Minibinder design against a type VI secretion protein

The target was a type VI secretion protein from Pseudomonadota, possibly a single domain of it, and the binder was a 68-residue minibinder.

Target sequence: MRNGYLAGLFCCLALGLGGCSSLGFGPSVKLQAATLDVVSMANDDTPLAVDFVAVKDPELHKLLLGLPAAKWFEQREQLQRDYPEGIKVWGLELVPGQHLETEDVPIRGESAAGLLVYASYAGPGMHRLSLDTRKKVWLRFESKNMRLMEP

Starting binder sequence: DEEDEEERERRKRRMIYYMVRGARYLRRNPDDEDDPETKRYREAFKRLMQQFADDPDFFEQFRRALAQ

Here is the predicted structure of the unmutated complex.
Amino acid sequence: MRNGYLAGLFCCLALGLGGCSSLGFGPSVKLQAATLDVVSMANDDTPLAVDFVAVKDPELHKLLLGLPAAKWFEQREQLQRDYPEGIKVWGLELVPGQHLETEDVPIRGESAAGLLVYASYAGPGMHRLSLDTRKKVWLRFESKNMRLMEP
Amino acid sequence: DEEDEEERERRKRRMIYYMVRGARYLRRNPDDEDDPETKRYREAFKRLMQQFADDPDFFEQFRRALAQ
Repeated sequence: MRNGYLAGLFCCLALGLGGCSSLGFGPSVKLQAATLDVVSMANDDTPLAVDFVAVKDPELHKLLLGLPAAKWFEQREQLQRDYPEGIKVWGLELVPGQHLETEDVPIRGESAAGLLVYASYAGPGMHRLSLDTRKKVWLRFESKNMRLMEP
Repeated sequence: DEEDEEERERRKRRMIYYMVRGARYLRRNPDDEDDPETKRYREAFKRLMQQFADDPDFFEQFRRALAQ
């Protein structure tokens, strides 16, 4: 059978071309589903902005890991202008007592060295989590901070 | 499915409740660009309007609730 021979030749040709790593290969957002639980009276009974942030570049990801949510929300428009291909945002507005289960994850598959989530709590704290390469997350937005509810 | 629609409607009503509270807050504190809570409510309005842009009933429900 000549099919195995042609497949082997094709693989060798692909390896000889090189440069495949420069065309969008690499880590990507694996998140497929999210469960979002907002406790009653969260954030002094006011709405929360919640941004899931896919960061393409590892150095940018490291920078954003040091950024508290307050600074993220203050600077996000400028950061997105400065890194239009390096930052992709899925933003939600959540209210106290809300329960949302969704498989509509708009940033799924985006090139990303990391996936972060920021919540706009008015009180002190980082209000930021790293979601790694999780396919499913359960986030509970408690009175004054959010938690990742995974075993 | 009928339960999915009921859940969506319940979620919409809860969002409208908080939007009405936000609108009343902004009316009492107009043009306070430095107030963090004013900024949060303006951003929440923008996001929720985008989130419900495809729901023609949402704006009518909000307008009706605000008039009360």

The site comprised target strand residues L48–D51, G91–E93, G97 and Q98, loop residues D44–P47, V95, P96 and S120, and the helical R76. In the starting design, binder helix 1 lay along target D45, P47 and the stretch from V95 to L100, while helix 2 met target P47, D51, R76 and G91–E93.

All structures and outcomes here were computed, and none was tested by experiment. Mutations always refer to the binder, and each design was compared with the parent, the best design up to that point.

Design 1. M15F/R21Q left predicted binding about the same. On helix 1, F15 kept methionine's contact with target V95 and also reached Q98, while Q21 gave up arginine's salt bridge to target D45. A gain and a loss may have cancelled, and neither mutation was retained.

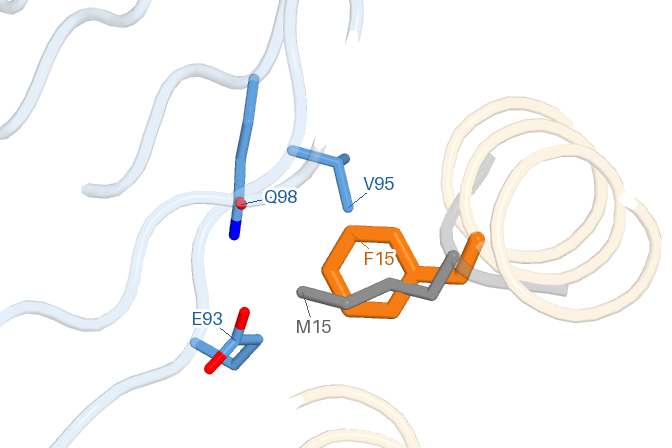
M15F beside target E93, V95 and Q98, with the old side chain gray, the new one orange and target residues blue. Each close-up shows one of several predicted models, with close polar atoms joined by dashes; only those that persist from model to model count as bonds in the text.

Design 2. R11L/D32K was predicted to improve binding. On helix 1, R11 had rested against target Q98 and L100, whereas L11 touched only Q98. Loop position 32 had no lasting target contact as either aspartate or lysine. The contacts did not explain the gain, but this design became the parent.

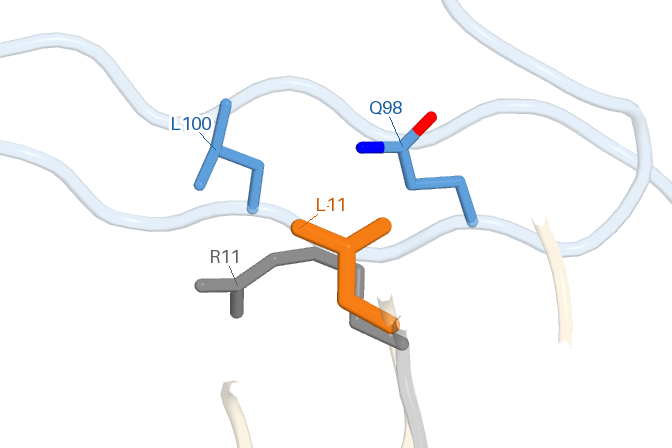
R11L with target Q98 and L100.

Design 3. With R14Q/R47D, predicted binding was far weaker, and the binder could not be placed reliably. The parent's R14, on helix 1, lay against target V95 and G97. Its R47, on helix 2, touched target A49 and E93, hydrogen-bonded to the backbone of V50 and L92, and formed salt bridges with D51 and E93, despite the like charge of target R76 nearby. Aspartate would probably be repelled by those carboxylates. The parent was kept.

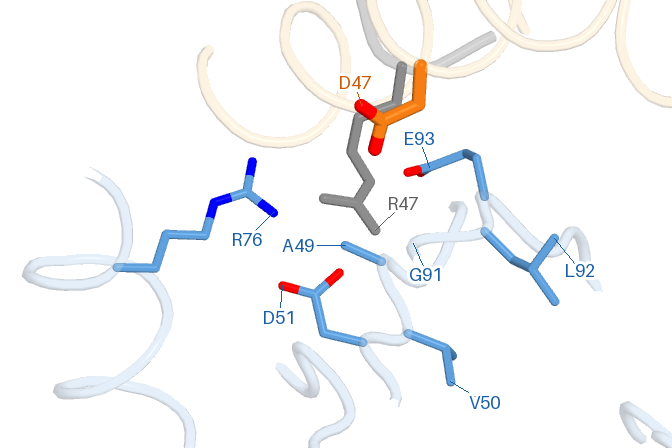
R47D overlaid on the parent's pose, near target V50, D51, L92 and E93.

Design 4. R40M/R47L was predicted to impair binding severely, left no trustworthy pose and was dropped. Binder R40, on helix 2, had only grazed target P47, so R47 seemed the greater loss. Leucine could supply neither its charge nor its side-chain hydrogen bonds.

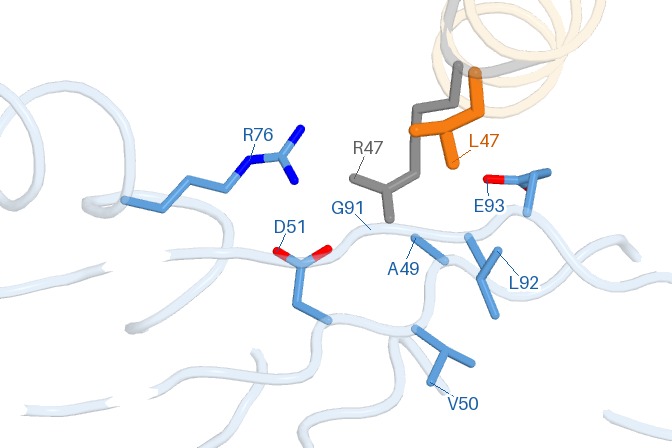
R47L on the parent's pose, among target A49, D51, L92 and E93.

Design 5. E7L/R47Y also gave much weaker predicted binding, with no dependable placement, and was discarded. E7, on helix 1, had made no persistent target contact, which again pointed to position 47. A neutral tyrosine can donate a hydrogen bond, but could not replace the salt bridges to target D51 and E93.

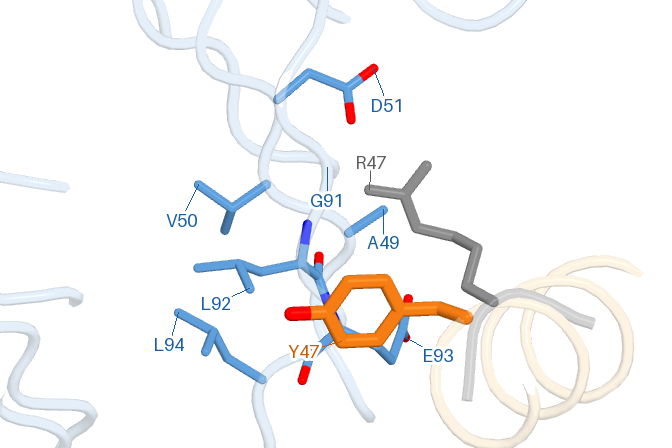
R47Y superimposed on the parent's pose, with target V50, D51, L92 and E93.

Design 6. For R14H/L48R, predicted binding fell sharply and the pose became uncertain. Histidine shortened the side chain that had lain along target V95 and G97. On helix 2, binder L48 had leaned on target E93, and arginine might have been expected to pair with that carboxylate. Any such benefit failed to rescue the design, and the parent stood.

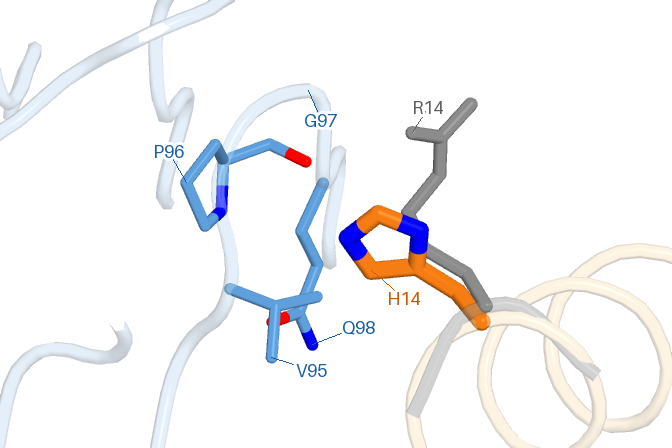
R14H on the parent's pose, beside target V95 through Q98.

Design 7. L11M/R14V was predicted to impair binding. M11 preserved leucine's contact with target Q98, but V14 only brushed target V95 and P96, where arginine had settled against V95 and G97. The short, branched valine probably lacked the reach to cover this surface. Neither mutation was kept.

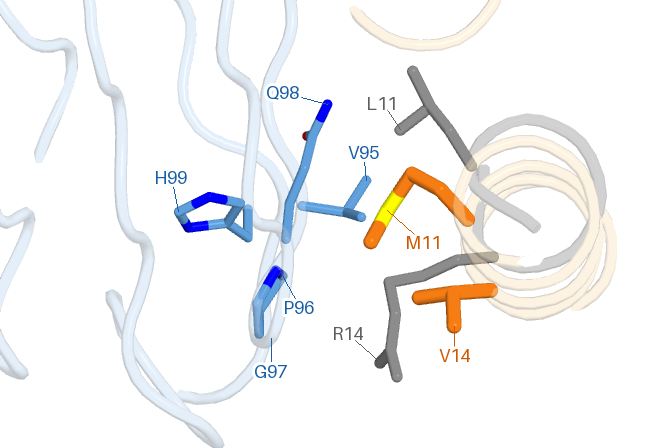
R14V and L11M along target V95 through H99.

Design 8. R14Y/R47Q weakened predicted binding greatly and was set aside, with no credible complex to inspect. Tyrosine put a rigid ring where a flexible chain had followed target V95 and G97. Glutamine retained hydrogen-bond donors but lacked the length and charge that had linked binder R47 to target D51 and E93. Either change could have been responsible.

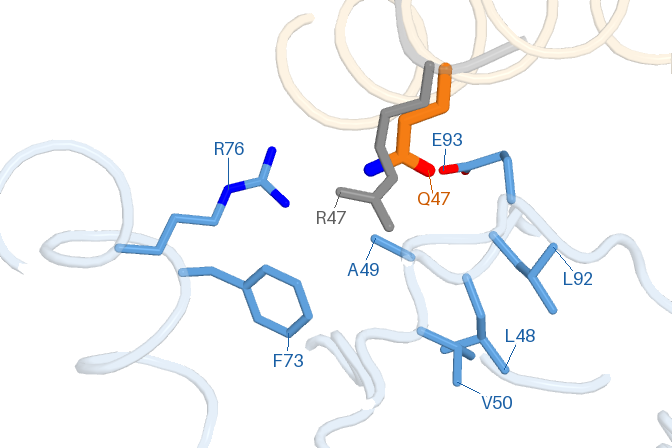
R47Q overlaid on the parent's pose, near target A49, V50, R76 and E93.

Design 9. Predicted binding was far weaker with Y18L/L48F, and the binder's position was unresolved. Y18, on helix 1, had nestled among target D45, P47, V95 and P96 and hydrogen-bonded to D45. Leucine offered neither a flat ring for the prolines nor a hydroxyl, while F48 added bulk beside target E93. The parent remained.

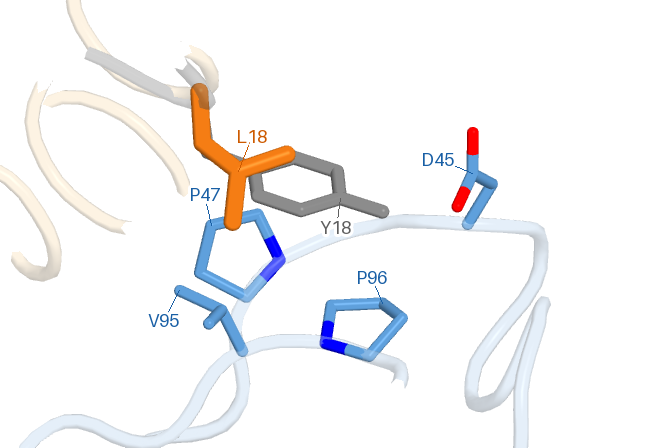
Y18L on the parent's pose, among target D45, P47, V95 and P96.

Design 10. L48R/Q51Y was predicted to impair binding heavily, yielded no reliable pose and was not retained. Both helix 2 residues had engaged target E93, L48 by side-chain contact and Q51 by a hydrogen bond to its backbone. Larger replacements may have crowded this strand.

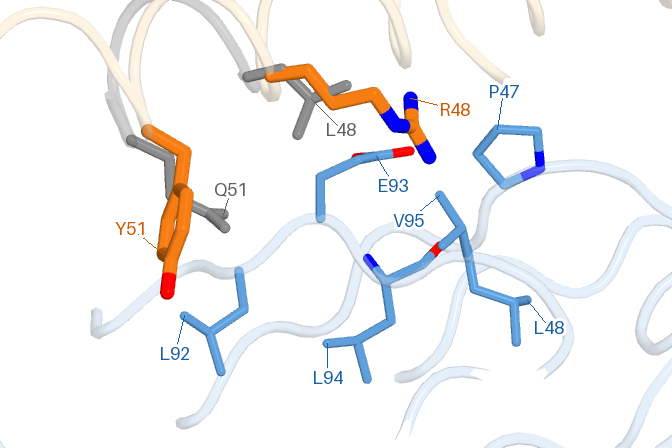
L48R and Q51Y superimposed on the parent's pose, with target P47 and L92 through V95.

Design 11. L11K/R40L brought a large drop in predicted binding, left the placement in doubt and was discarded. The parent's L11 had touched target Q98, and its R40 had skimmed target P47. These modest contacts did not explain so large an effect, particularly as the starting design had tolerated a positive charge at position 11.

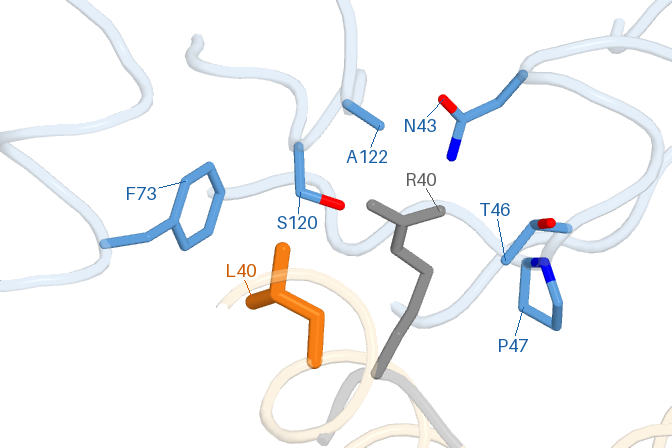
R40L near target T46, P47 and S120.

Design 12. M15F/R21K was predicted to improve binding greatly. F15 again extended methionine's contact from target V95 to Q98. K21 kept the salt bridge to target D45 and added a hydrogen bond to its backbone, while binder A44 lost contact with target E93. Comparison with design 1 suggested that a positive charge at position 21 mattered, although the parents differed. This design became the parent.

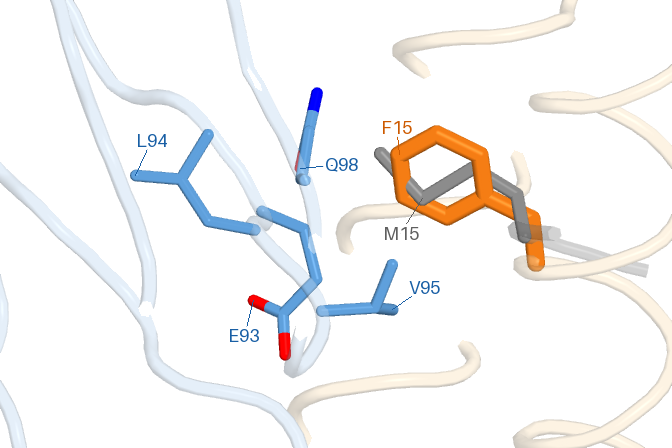
M15F with target E93, L94, V95 and Q98.

Design 13. F15M/Y18H made predicted binding much weaker. M15 retained target V95 but lost Q98. H18 had the same neighbors as tyrosine, but its hydrogen bond went to the backbone of target D45. Elsewhere, binder R40 gained target L48 and S120, R47 reached target G91, and binder K46 lost a salt bridge to target E77. The smaller side chains at 15 and 18 probably covered the surface less well, and the parent was kept.

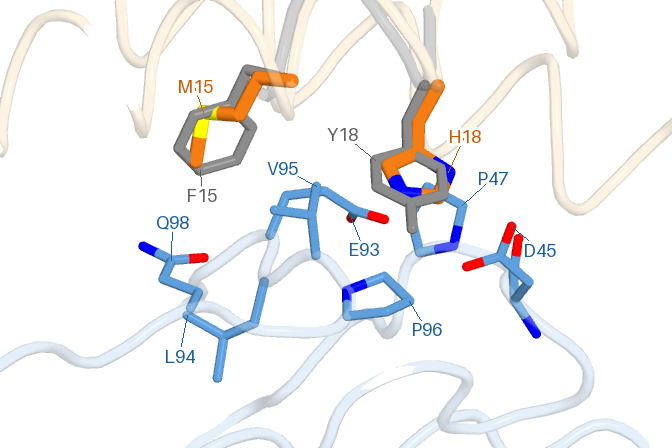
Y18H and F15M beside target D45, P47, V95, P96 and Q98.

Design 14. Predicted binding was essentially unchanged by L11Y/A44S. Y11 met target Q98 as leucine had. On helix 2, S44 exchanged alanine's contact with target P47 for a hydrogen bond to E93. Binder R14 also reached target Q98, and R40 reached target A49 and S120. The extra contacts brought no net benefit, so neither mutation was carried forward.

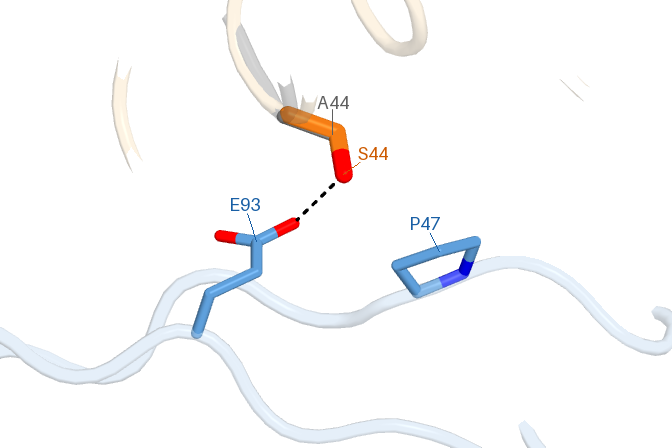
A44S with target P47 and E93.

Design 15. R14L/Y17N was predicted to impair binding markedly. L14 held on to target V95 but not G97, and N17, on helix 1, lost tyrosine's faint contact with target D45. Binder F15 traded target Q98 for E93, Y18 lost D45 and its hydrogen bond while gaining target T46, and binder E43 approached the like charge of target E77. Helix 1 appeared to have slipped, and the design was dropped.

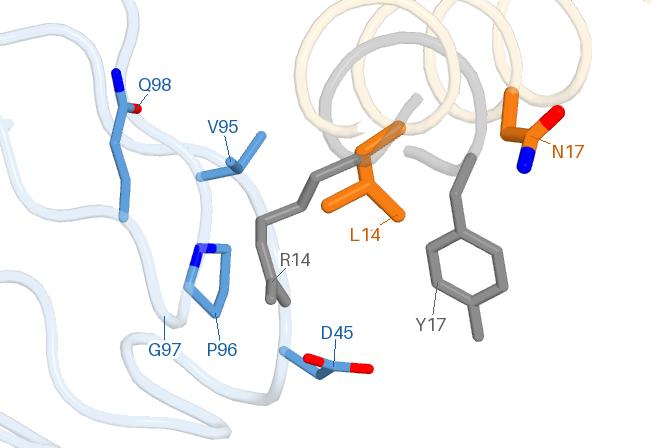
R14L and Y17N with target D45 and V95 through Q98.

Design 16. With R40K/L48R, predicted binding was far weaker and no pose could be trusted. In this parent, R40 hydrogen-bonded to the backbone of target P47 and formed a salt bridge with E93. Lysine kept the charge but may have been unable to span both. Since L48R had accompanied large losses before, displacing leucine from target E93 was also a plausible cause. The parent stayed.

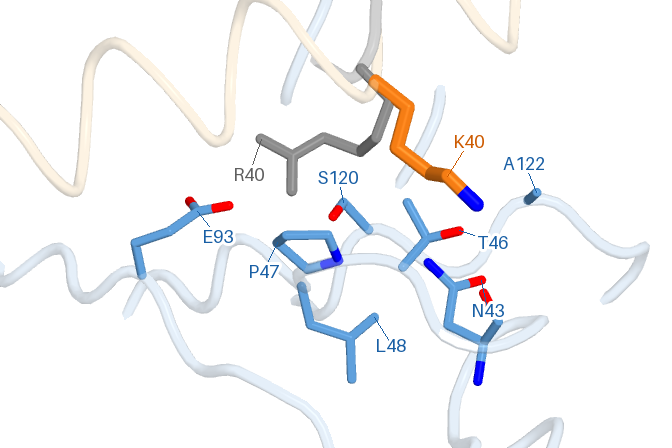
R40K on the parent's pose, near target P47, L48, E93 and S120.

Design 17. Y18M/R47H reduced predicted binding drastically, left the binder without a clear placement and was not kept. Methionine lacked the ring and hydroxyl that had engaged target D45, P47, V95 and P96. Histidine, short and mostly neutral, was unlikely to bridge target D51 and E93.

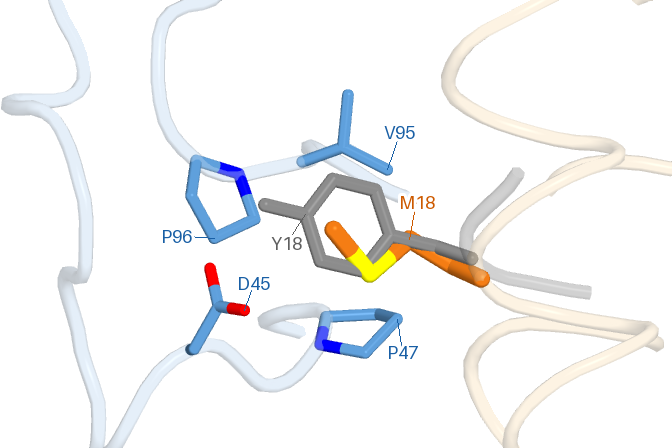
Y18M overlaid on the parent's pose, with target D45, P47, V95 and P96.

Design 18. Much weaker predicted binding followed R14N/R47M, again without a dependable pose. Asparagine was probably too short to lie along target V95 and G97. Methionine approached arginine's length but could not reproduce its salt bridges or its hydrogen bonds to target V50 and L92. The parent was unchanged.

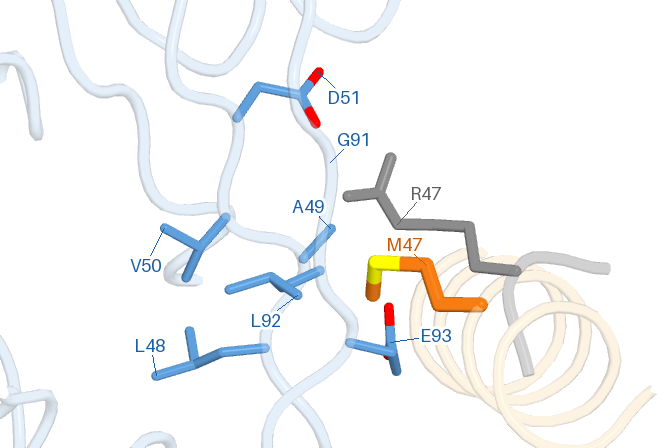
R47M on the parent's pose, among target V50, D51, L92 and E93.

Design 19. F45Y/F52M was predicted to improve binding. Neither helix 2 position made sustained contact with the target before or after, and binder K46 lost its salt bridge to target E77. The contacts did not account for the gain, which may have come from a change within the binder's own fold. Both mutations were retained.

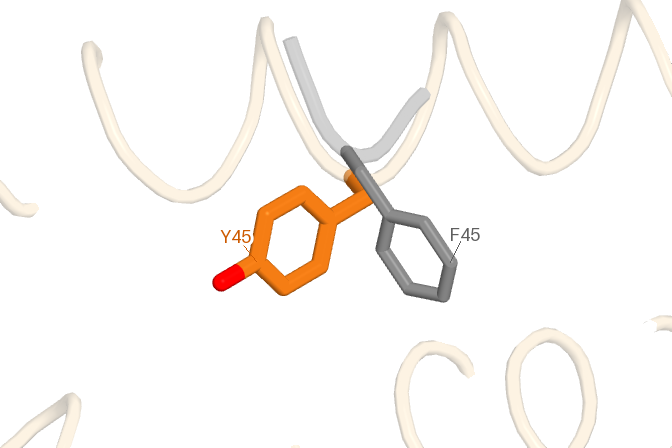
F45Y, with no target residue close enough to be drawn.

Design 19 was the best overall, carrying R11L/M15F/R21K/D32K/F45Y/F52M. Its interface was modelled with confidence, and its predicted binding was far stronger than that of the starting design.

Final binder sequence: DEEDEEERERLKRRFIYYMVKGARYLRRNPDKEDDPETKRYREAYKRLMQQMADDPDFFEQFRRALAQ

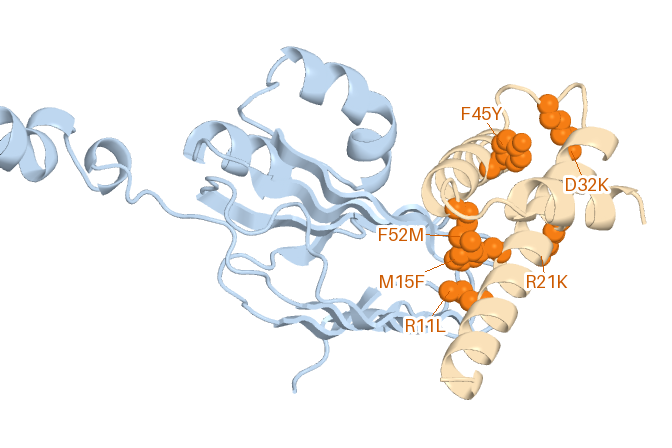
The final complex, with the target pale blue, the binder pale orange and side chains that differ from the start as orange spheres.

Mutations always came in pairs, so the preferences at single positions are inferences. On helix 2, the predictions favored arginine at 47, whose long, charged side chain joined target D51 and E93 to the backbone of V50 and L92. They also favored keeping R40 between target P47 and E93, with L48 and Q51 against E93. On helix 1, they favored the long R14 along target V95–G97, an aromatic F15 over V95 and Q98, the ring and hydroxyl of Y18 at D45 and the two prolines, and a positive K21 at D45. Binder positions 11 and 44 appeared more forgiving, accepting tyrosine and serine together.

The predictions argued against replacing binder R14, Y18, R40 or R47, and against larger residues at binder position 48, even a positive one beside target E93. Overall, they favored positive side chains reaching the target's acidic residues, with rings covering the patch formed by target P47, V95 and P96.